# A nanobody against a fatty acid kinase subunit A-like domain

Our target is a bacterial fatty acid kinase subunit A-like middle domain-containing protein.

Target sequence: MIEYKFDTQLLIEGKNLSEDDINEYITKNIEGDCLLAVGDEELIKIHFHTNTPWKVVEYCASLGEIYDIVIENMERQANGLKG

Starting nanobody, numbered sequentially along the chain: EVQLVESGGGVVQPGGSLRLSCAASGFTFSSYLMYWYRQAAGIERELIATITKSGKANYVDSVKGRFTISRDNSENTMYLQMNSLRAEDTGLYYCARLKGVRTLEYYWGQGTLVTVSS

The two are predicted to dock like this:
Amino acid sequence: MIEYKFDTQLLIEGKNLSEDDINEYITKNIEGDCLLAVGDEELIKIHFHTNTPWKVVEYCASLGEIYDIVIENMERQANGLKG
Amino acid sequence: EVQLVESGGGVVQPGGSLRLSCAASGFTFSSYLMYWYRQAAGIERELIATITKSGKANYVDSVKGRFTISRDNSENTMYLQMNSLRAEDTGLYYCARLKGVRTLEYYWGQGTLVTVSS
């Protein structure tokens, strides 16, 4: 059973980005699993399983320029469909 | 040269505990977020825990409440305390440091084997 349907990935490009702050915000404010928020003060990669991928995108867009945005529905993929 | 060396794996019965260590060298350990991954036979490596530079931990749901990640920056060492072990925790455990952000490239250790069996 898949609890969090959307595999949400993106890059954030900006200045003064903080891995600690991003990890804390997403952990406290967005329900999900498998959080990866890694990089340096100028480039951060996000990976997160969640049912509310729009919250991830909105938050990350407030931090800098976001791109390479991929959201895939893992529940569909588990059933042999395009996610 | 970046090196990561895992240790502490072994054979343990269900419900048992193990403590893994990751000794780091060749970089400023305190400046990096660190990871534990594991790999069961026939599947891809999966993230299980992360720890930030300041020691803030994050866990995947399958290990929450049972595993504790920690770090000692003065010893350049990261730890994974594993309690209440289950058969599905069996696998090769890797510590990792980010090498490249865009494609999530990592420096990996050789791994330490954990076997949970009765």

All structures and binding effects here are computed rather than measured, so they may be mistaken.

## CDR3 and the target's strands

We begin with two replacements in the binder, Tyr59Arg in CDR2 and Val101Phe in CDR3. Predicted binding is reduced. In the starting design, Tyr59 only grazes the target's Asp33, while Val101 nestles against its Gly39, Leu43, Ile44 and Lys45. A phenyl ring may be too bulky there, but the variant cannot be placed reliably, and either change could be responsible. The start remains our incumbent, the design to beat.

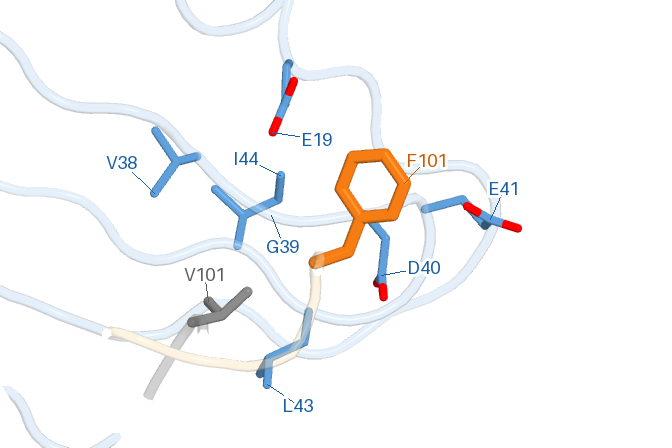
Val101Phe, laid onto the earlier pose near target Gly39, Leu43 and Ile44, with the old side chain gray, the new one orange and target residues blue. Only one of the repeated predictions is pictured each time, with dashes for its possible hydrogen bonds; a bond that most other predictions lack is treated as absent in the text.

The next step pairs Leu98Ile with Val101Arg, both in CDR3, and it ranks worse. Leu98 normally rests on the target's Val38, beside the patch that Val101 covers. A long, charged arginine might suit that patch poorly, though we have no dependable structure to check.

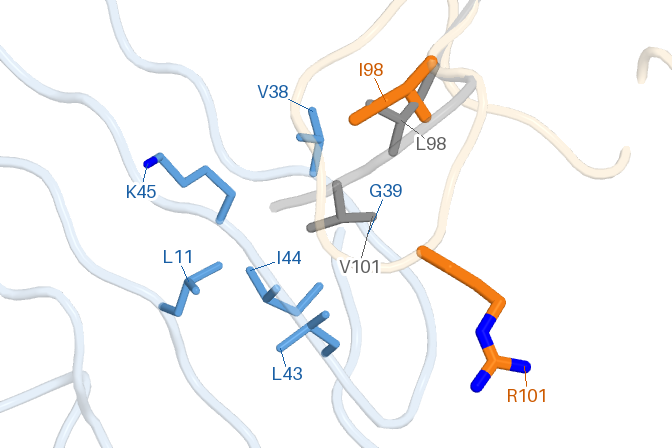
Val101Arg and Leu98Ile, overlaid on the earlier pose beside target Val38, Gly39, Leu43 and Lys45.

Now take Arg102Tyr alone, also in CDR3. This variant is predicted to bind worse. The arginine lies against the target's Leu11 and hydrogen-bonds to its Tyr67; with tyrosine, the binding arrangement becomes uncertain. A rigid ring presumably cannot reproduce arginine's flexible reach and polar tip.

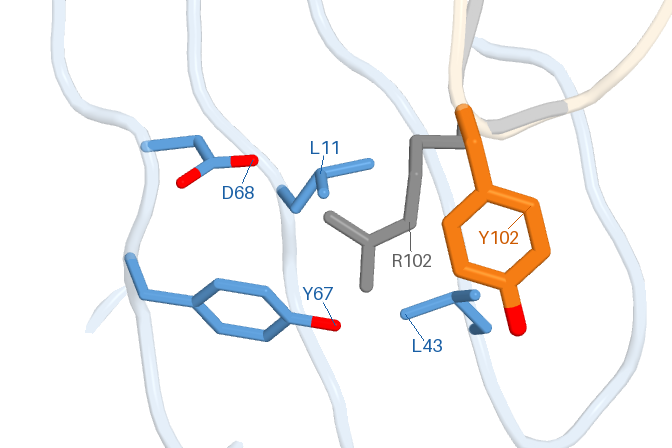
Arg102Tyr with target Leu11, Leu43, Tyr67 and Asp68.

Combining Lys56Thr in CDR2 with Val101Arg is predicted to diminish binding. Lys56 has only a glancing contact with the target's Glu24, and the new contacts cannot be assigned. Suspicion falls on Arg101, which an earlier losing pair shares, but we haven't seen it alone.

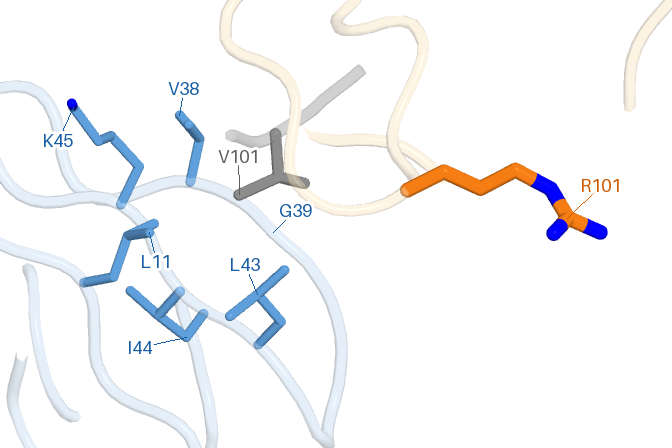
Val101Arg, superimposed on the earlier pose near target Gly39, Leu43, Ile44 and Lys45.

What about Leu104Gly, further along CDR3? Predicted binding is essentially unchanged, and we keep the incumbent. Glycine gives up leucine's packing against the target's Leu36 and Lys45, and the binder's Val101 loses touch with target Ile44. Apparently those contacts contribute little here.

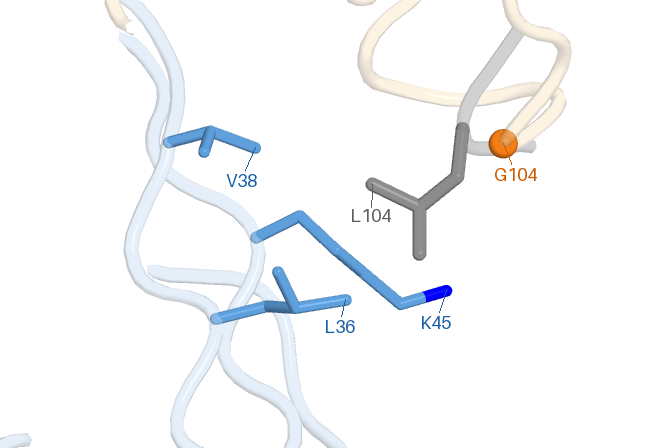
Leu104Gly beside target Leu36, Val38 and Lys45.

## The loops across helix and strands

With Ser54Arg in CDR2 and Tyr106Ile in CDR3, the nanobody is less likely to bind, by the model. Ser54 just brushes Asp20 on the target's helix, as Tyr106 does the target's Leu36. You might expect arginine to welcome a nearby acid, but no reliable complex emerges, and these faint contacts don't explain the loss.

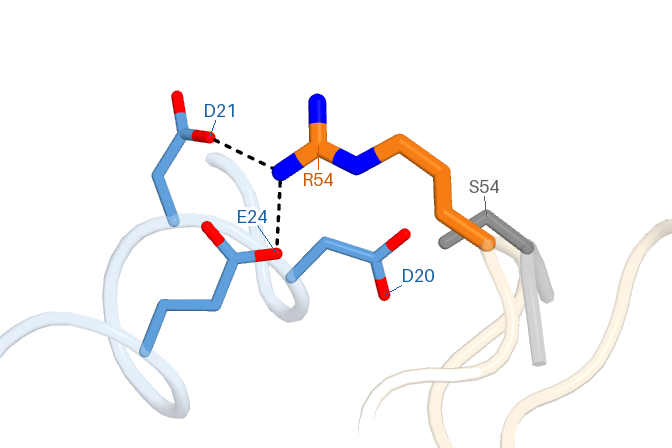
Ser54Arg near target Asp20, Asp21 and Glu24.

Next come Leu33Tyr in CDR1 and Leu98Ile. Predicted binding is improved, and this becomes the incumbent. Leu33 touches the target's Glu19 and Val38. Tyrosine keeps the Glu19 contact and adds hydrogen bonds to target Asn23 and Asp20, including the latter's backbone, while the binder's Thr52 loses its hold on Asp20. Ile98 meets target Val38 just as leucine does. The polar bonds to the helix are a plausible source of the gain, though the two replacements aren't separated.

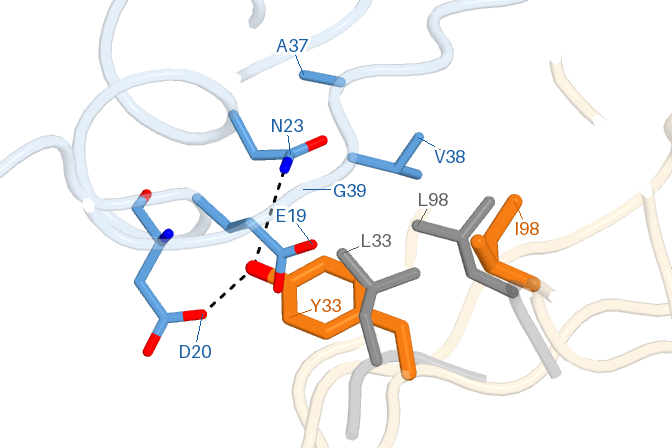
Leu33Tyr and Leu98Ile with target Glu19, Asp20, Asn23 and Val38.

From there, Tyr33Leu together with Val101Leu ranks far worse. Leucine at 33 cannot make tyrosine's hydrogen bonds to the helix, and the larger residue at 101 may fit poorly against the target's Gly39, Leu43 and Lys45. Without a trustworthy placement, both explanations remain inferences.

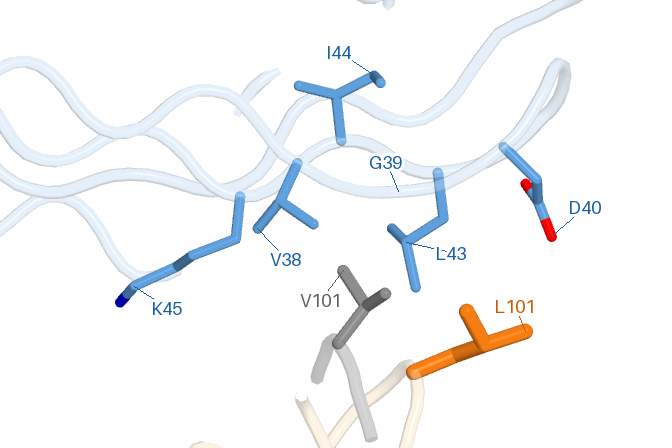
Val101Leu among target Gly39, Leu43, Ile44 and Lys45.

Tyr106Leu on its own leaves predicted binding about the same, so the incumbent stays. The tyrosine only skims the target's Leu36, and leucine finds no lasting partner. This position seems peripheral.

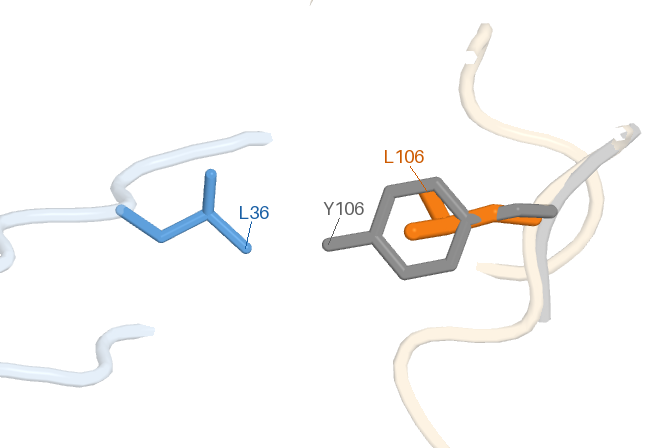
Tyr106Leu next to target Leu36.

The following step combines Tyr33Arg and Val101Ser. Predicted binding is sharply reduced, and no convincing binding mode remains. The pair removes both the ring that bonds to the target's helix and the hydrophobic side chain on its strands. Any attraction between arginine and the target's Glu19 or Asp20 is apparently too little to compensate.

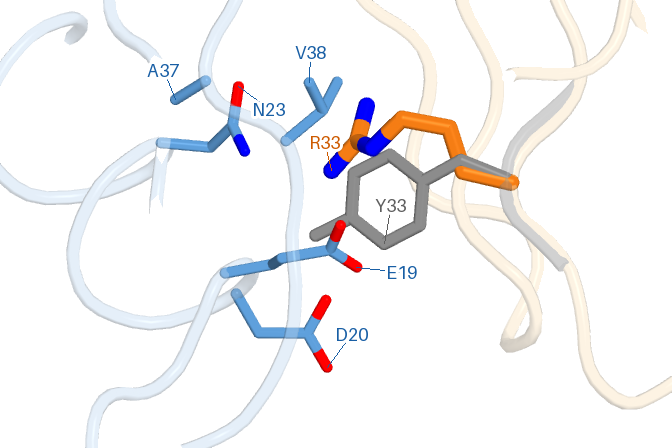
Tyr33Arg, laid onto the earlier pose by target Glu19, Asp20 and Asn23.

Within CDR3, we now try Arg102Phe with Leu104Arg. The variant is predicted to bind far worse. In the incumbent, Arg102 leans on the target's Leu43 and hydrogen-bonds to its Tyr67, while Leu104 sits loosely by its Leu36, Val38 and Lys45. Phenylalanine cannot make that bond, and Arg104 might be repelled by Lys45, although the variant's geometry is unresolved.

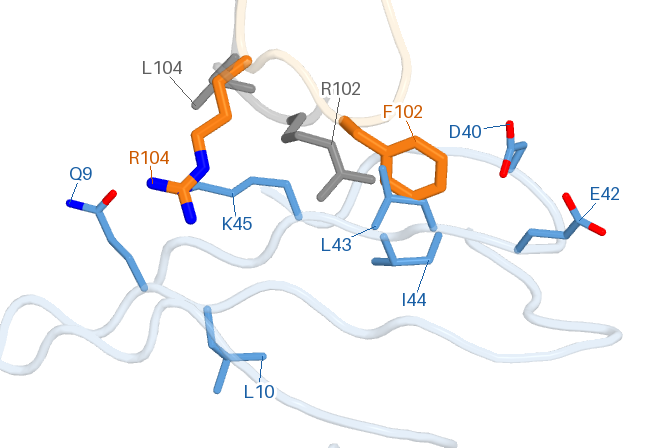
Arg102Phe and Leu104Arg, overlaid on the earlier pose near target Glu42, Leu43, Ile44 and Lys45.

## The target's helix

Consider Asn58Tyr, in CDR2. It is predicted to boost binding greatly, and we carry it forward. The incumbent's asparagine hardly reaches the target's Asn23 and Thr27, whereas tyrosine settles against both. As a lone replacement it earns the credit, probably because the larger ring fills space along the helix.

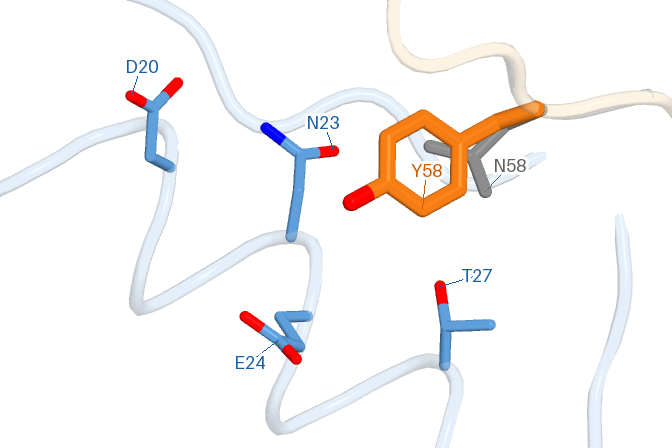
Asn58Tyr alongside target Asp20, Asn23, Glu24 and Thr27.

On this new incumbent, Tyr33Phe ranks worse. The ring still lies against the target's Glu19, but the hydrogen bonds to its Asp20 and Asn23 disappear. Only the hydroxyl has been removed, which suggests that an aromatic ring here owes part of its value to those bonds.

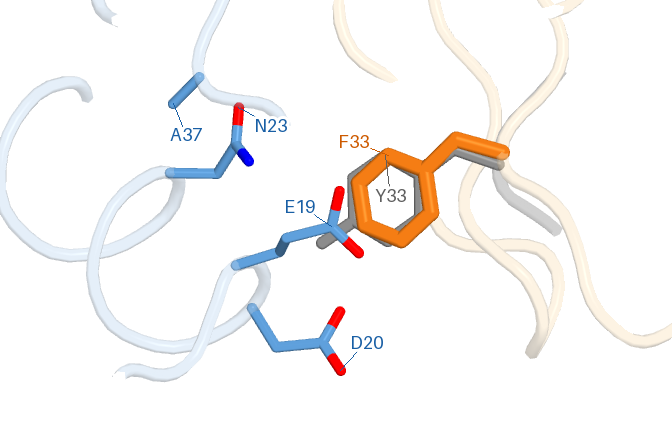
Tyr33Phe facing target Glu19, Asp20 and Asn23.

Now we pair Tyr33Asp with Tyr106Leu. The result is predicted to bind better, and both replacements enter the incumbent. Their own contacts don't explain it: the binder's Asp33 gives up tyrosine's hydrogen bonds and sits near the like-charged target Glu19, and Leu106 makes no persistent contact.

So look at the rest of the binder. Lys53 gains a salt bridge to target Glu19, Ser54 a hydrogen bond to target Asp20, and Arg102 a contact with target Leu11, while Val101 lets go of target Leu43 and Lys45. Perhaps the small, polar aspartate lets CDR2 engage the helix. Tyr106Leu was neutral alone, which points toward Asp33, although that test used an earlier incumbent.

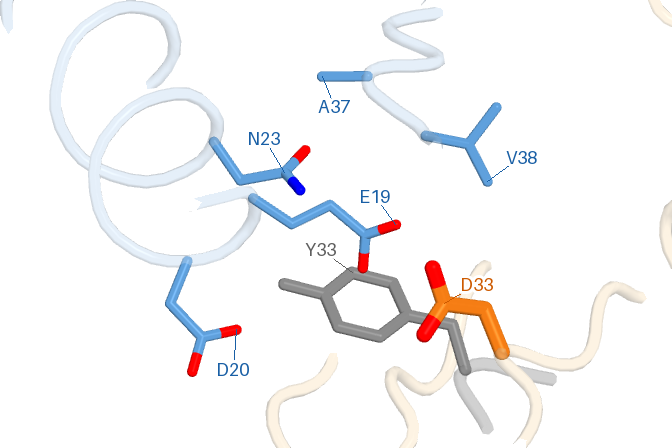
Tyr33Asp with target Glu19, Asp20, Asn23 and Val38.

In CDR2, Thr52Ser plus Ser54Lys reduces predicted binding. Thr52 is only marginally in contact with the target's Asp20 and Asn23. Ser52 picks up a hydrogen bond to Asp20, while Lys54 loses the one Ser54 makes. The binder's Lys56 and Tyr58 also gain contacts with Asp20, so added contacts are no guarantee. Ser54's bond may be the more useful one, but this pair cannot establish that.

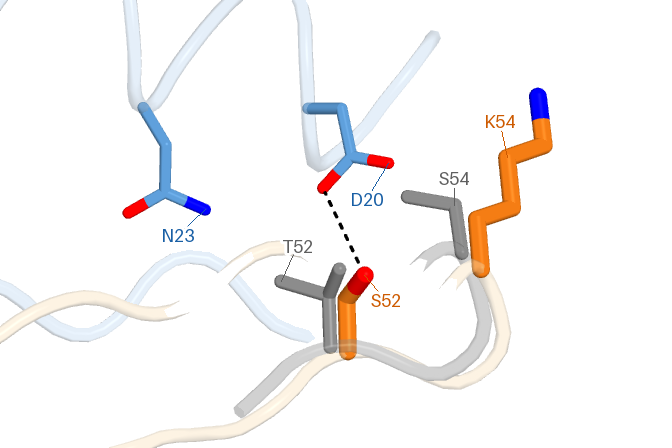
Thr52Ser and Ser54Lys beside target Asp20 and Asn23.

## Around the target's Tyr67 and Glu19

Here is Arg102Phe by itself. By the model, it makes the nanobody far less likely to bind. Arginine contacts the target's Leu11 and Leu43, hydrogen-bonds to its Tyr67 and has a backbone hydrogen bond with its Lys45. Phenylalanine rests against Leu11 and Tyr67 but keeps neither bond. Other contacts come and go, including a new salt bridge from binder Lys56 to target Glu24, without making up the loss. As with tyrosine earlier, a ring seems a poor substitute for arginine's reach and bonding.

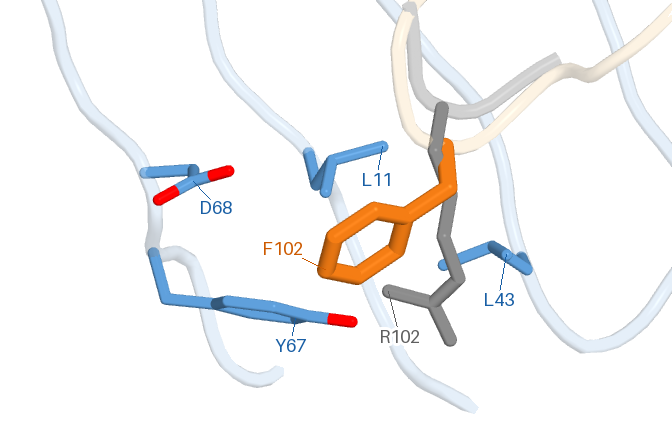
Arg102Phe amid target Leu11, Leu43, Tyr67 and Asp68.

Then we take Asp33Tyr with Lys56Ser, which ranks worse. Tyr33 again touches the target's Glu19 and bonds to its Asp20, and Val101 recovers its contacts with target Leu43 and Lys45. However, the binder loses Lys53's salt bridge, Ser54's hydrogen bond and Arg102's contact with target Leu11. That mirrors the step that introduced aspartate, supporting the idea that position 33 acts through its neighbors. Ser56 also drops lysine's faint contacts with target Asp20 and Glu24, so it may share the blame.

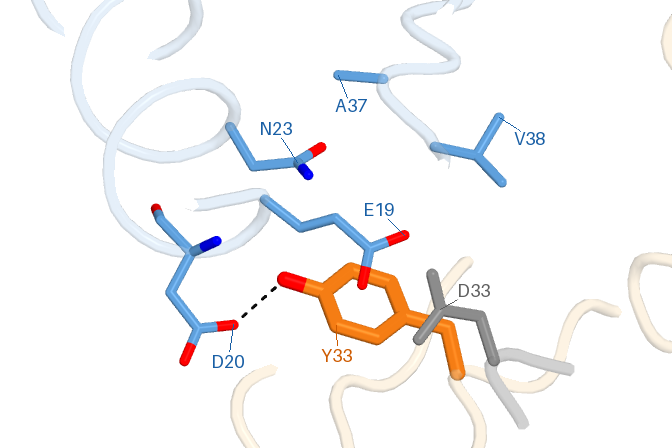
Asp33Tyr near target Glu19, Asp20, Asn23 and Val38.

## The whole interface

The best design in the series carries Leu33Asp, Asn58Tyr, Leu98Ile and Tyr106Leu. It ranks far better than the start, and its interface is predicted with confidence.

Its sequence: EVQLVESGGGVVQPGGSLRLSCAASGFTFSSYDMYWYRQAAGIERELIATITKSGKAYYVDSVKGRFTISRDNSENTMYLQMNSLRAEDTGLYYCARIKGVRTLELYWGQGTLVTVSS

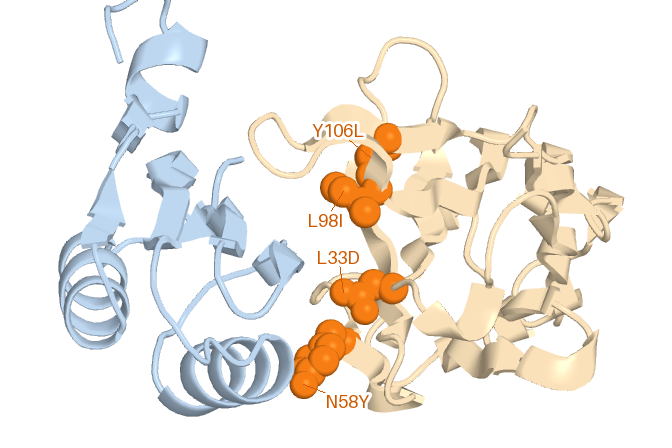
The final complex, with the target pale blue, the binder pale orange and side chains that differ from the start as orange spheres.

So what does this target want from a binder? Along its helix, the predictions favor tyrosine at binder position 58, which in the final complex lies against target Asn23 and Glu24 and hydrogen-bonds to the latter. At binder position 33, they favor aspartate, accompanied by Lys53 and Ser54 engaging target Glu19 and Asp20. Tyrosine bonding directly to the helix is the runner-up there, ahead of phenylalanine.

Over the strands, the predictions favor arginine at 102, reaching target Tyr67. Keeping the small, hydrophobic Val101 looks prudent, although it is only ever replaced alongside another residue. The binder's Tyr35, Leu47 and Ile98 cover the target's hydrophobic Leu36 and Val38, though the first two are never varied. Positions 104 and 106 look less demanding, tolerating glycine and leucine respectively.

Above all, the predictions argue against an aromatic ring at 102. They also discourage adding positive charge simply because the target is acidic: every variant that introduces an arginine or lysine ranks worse, though each carries a second replacement too.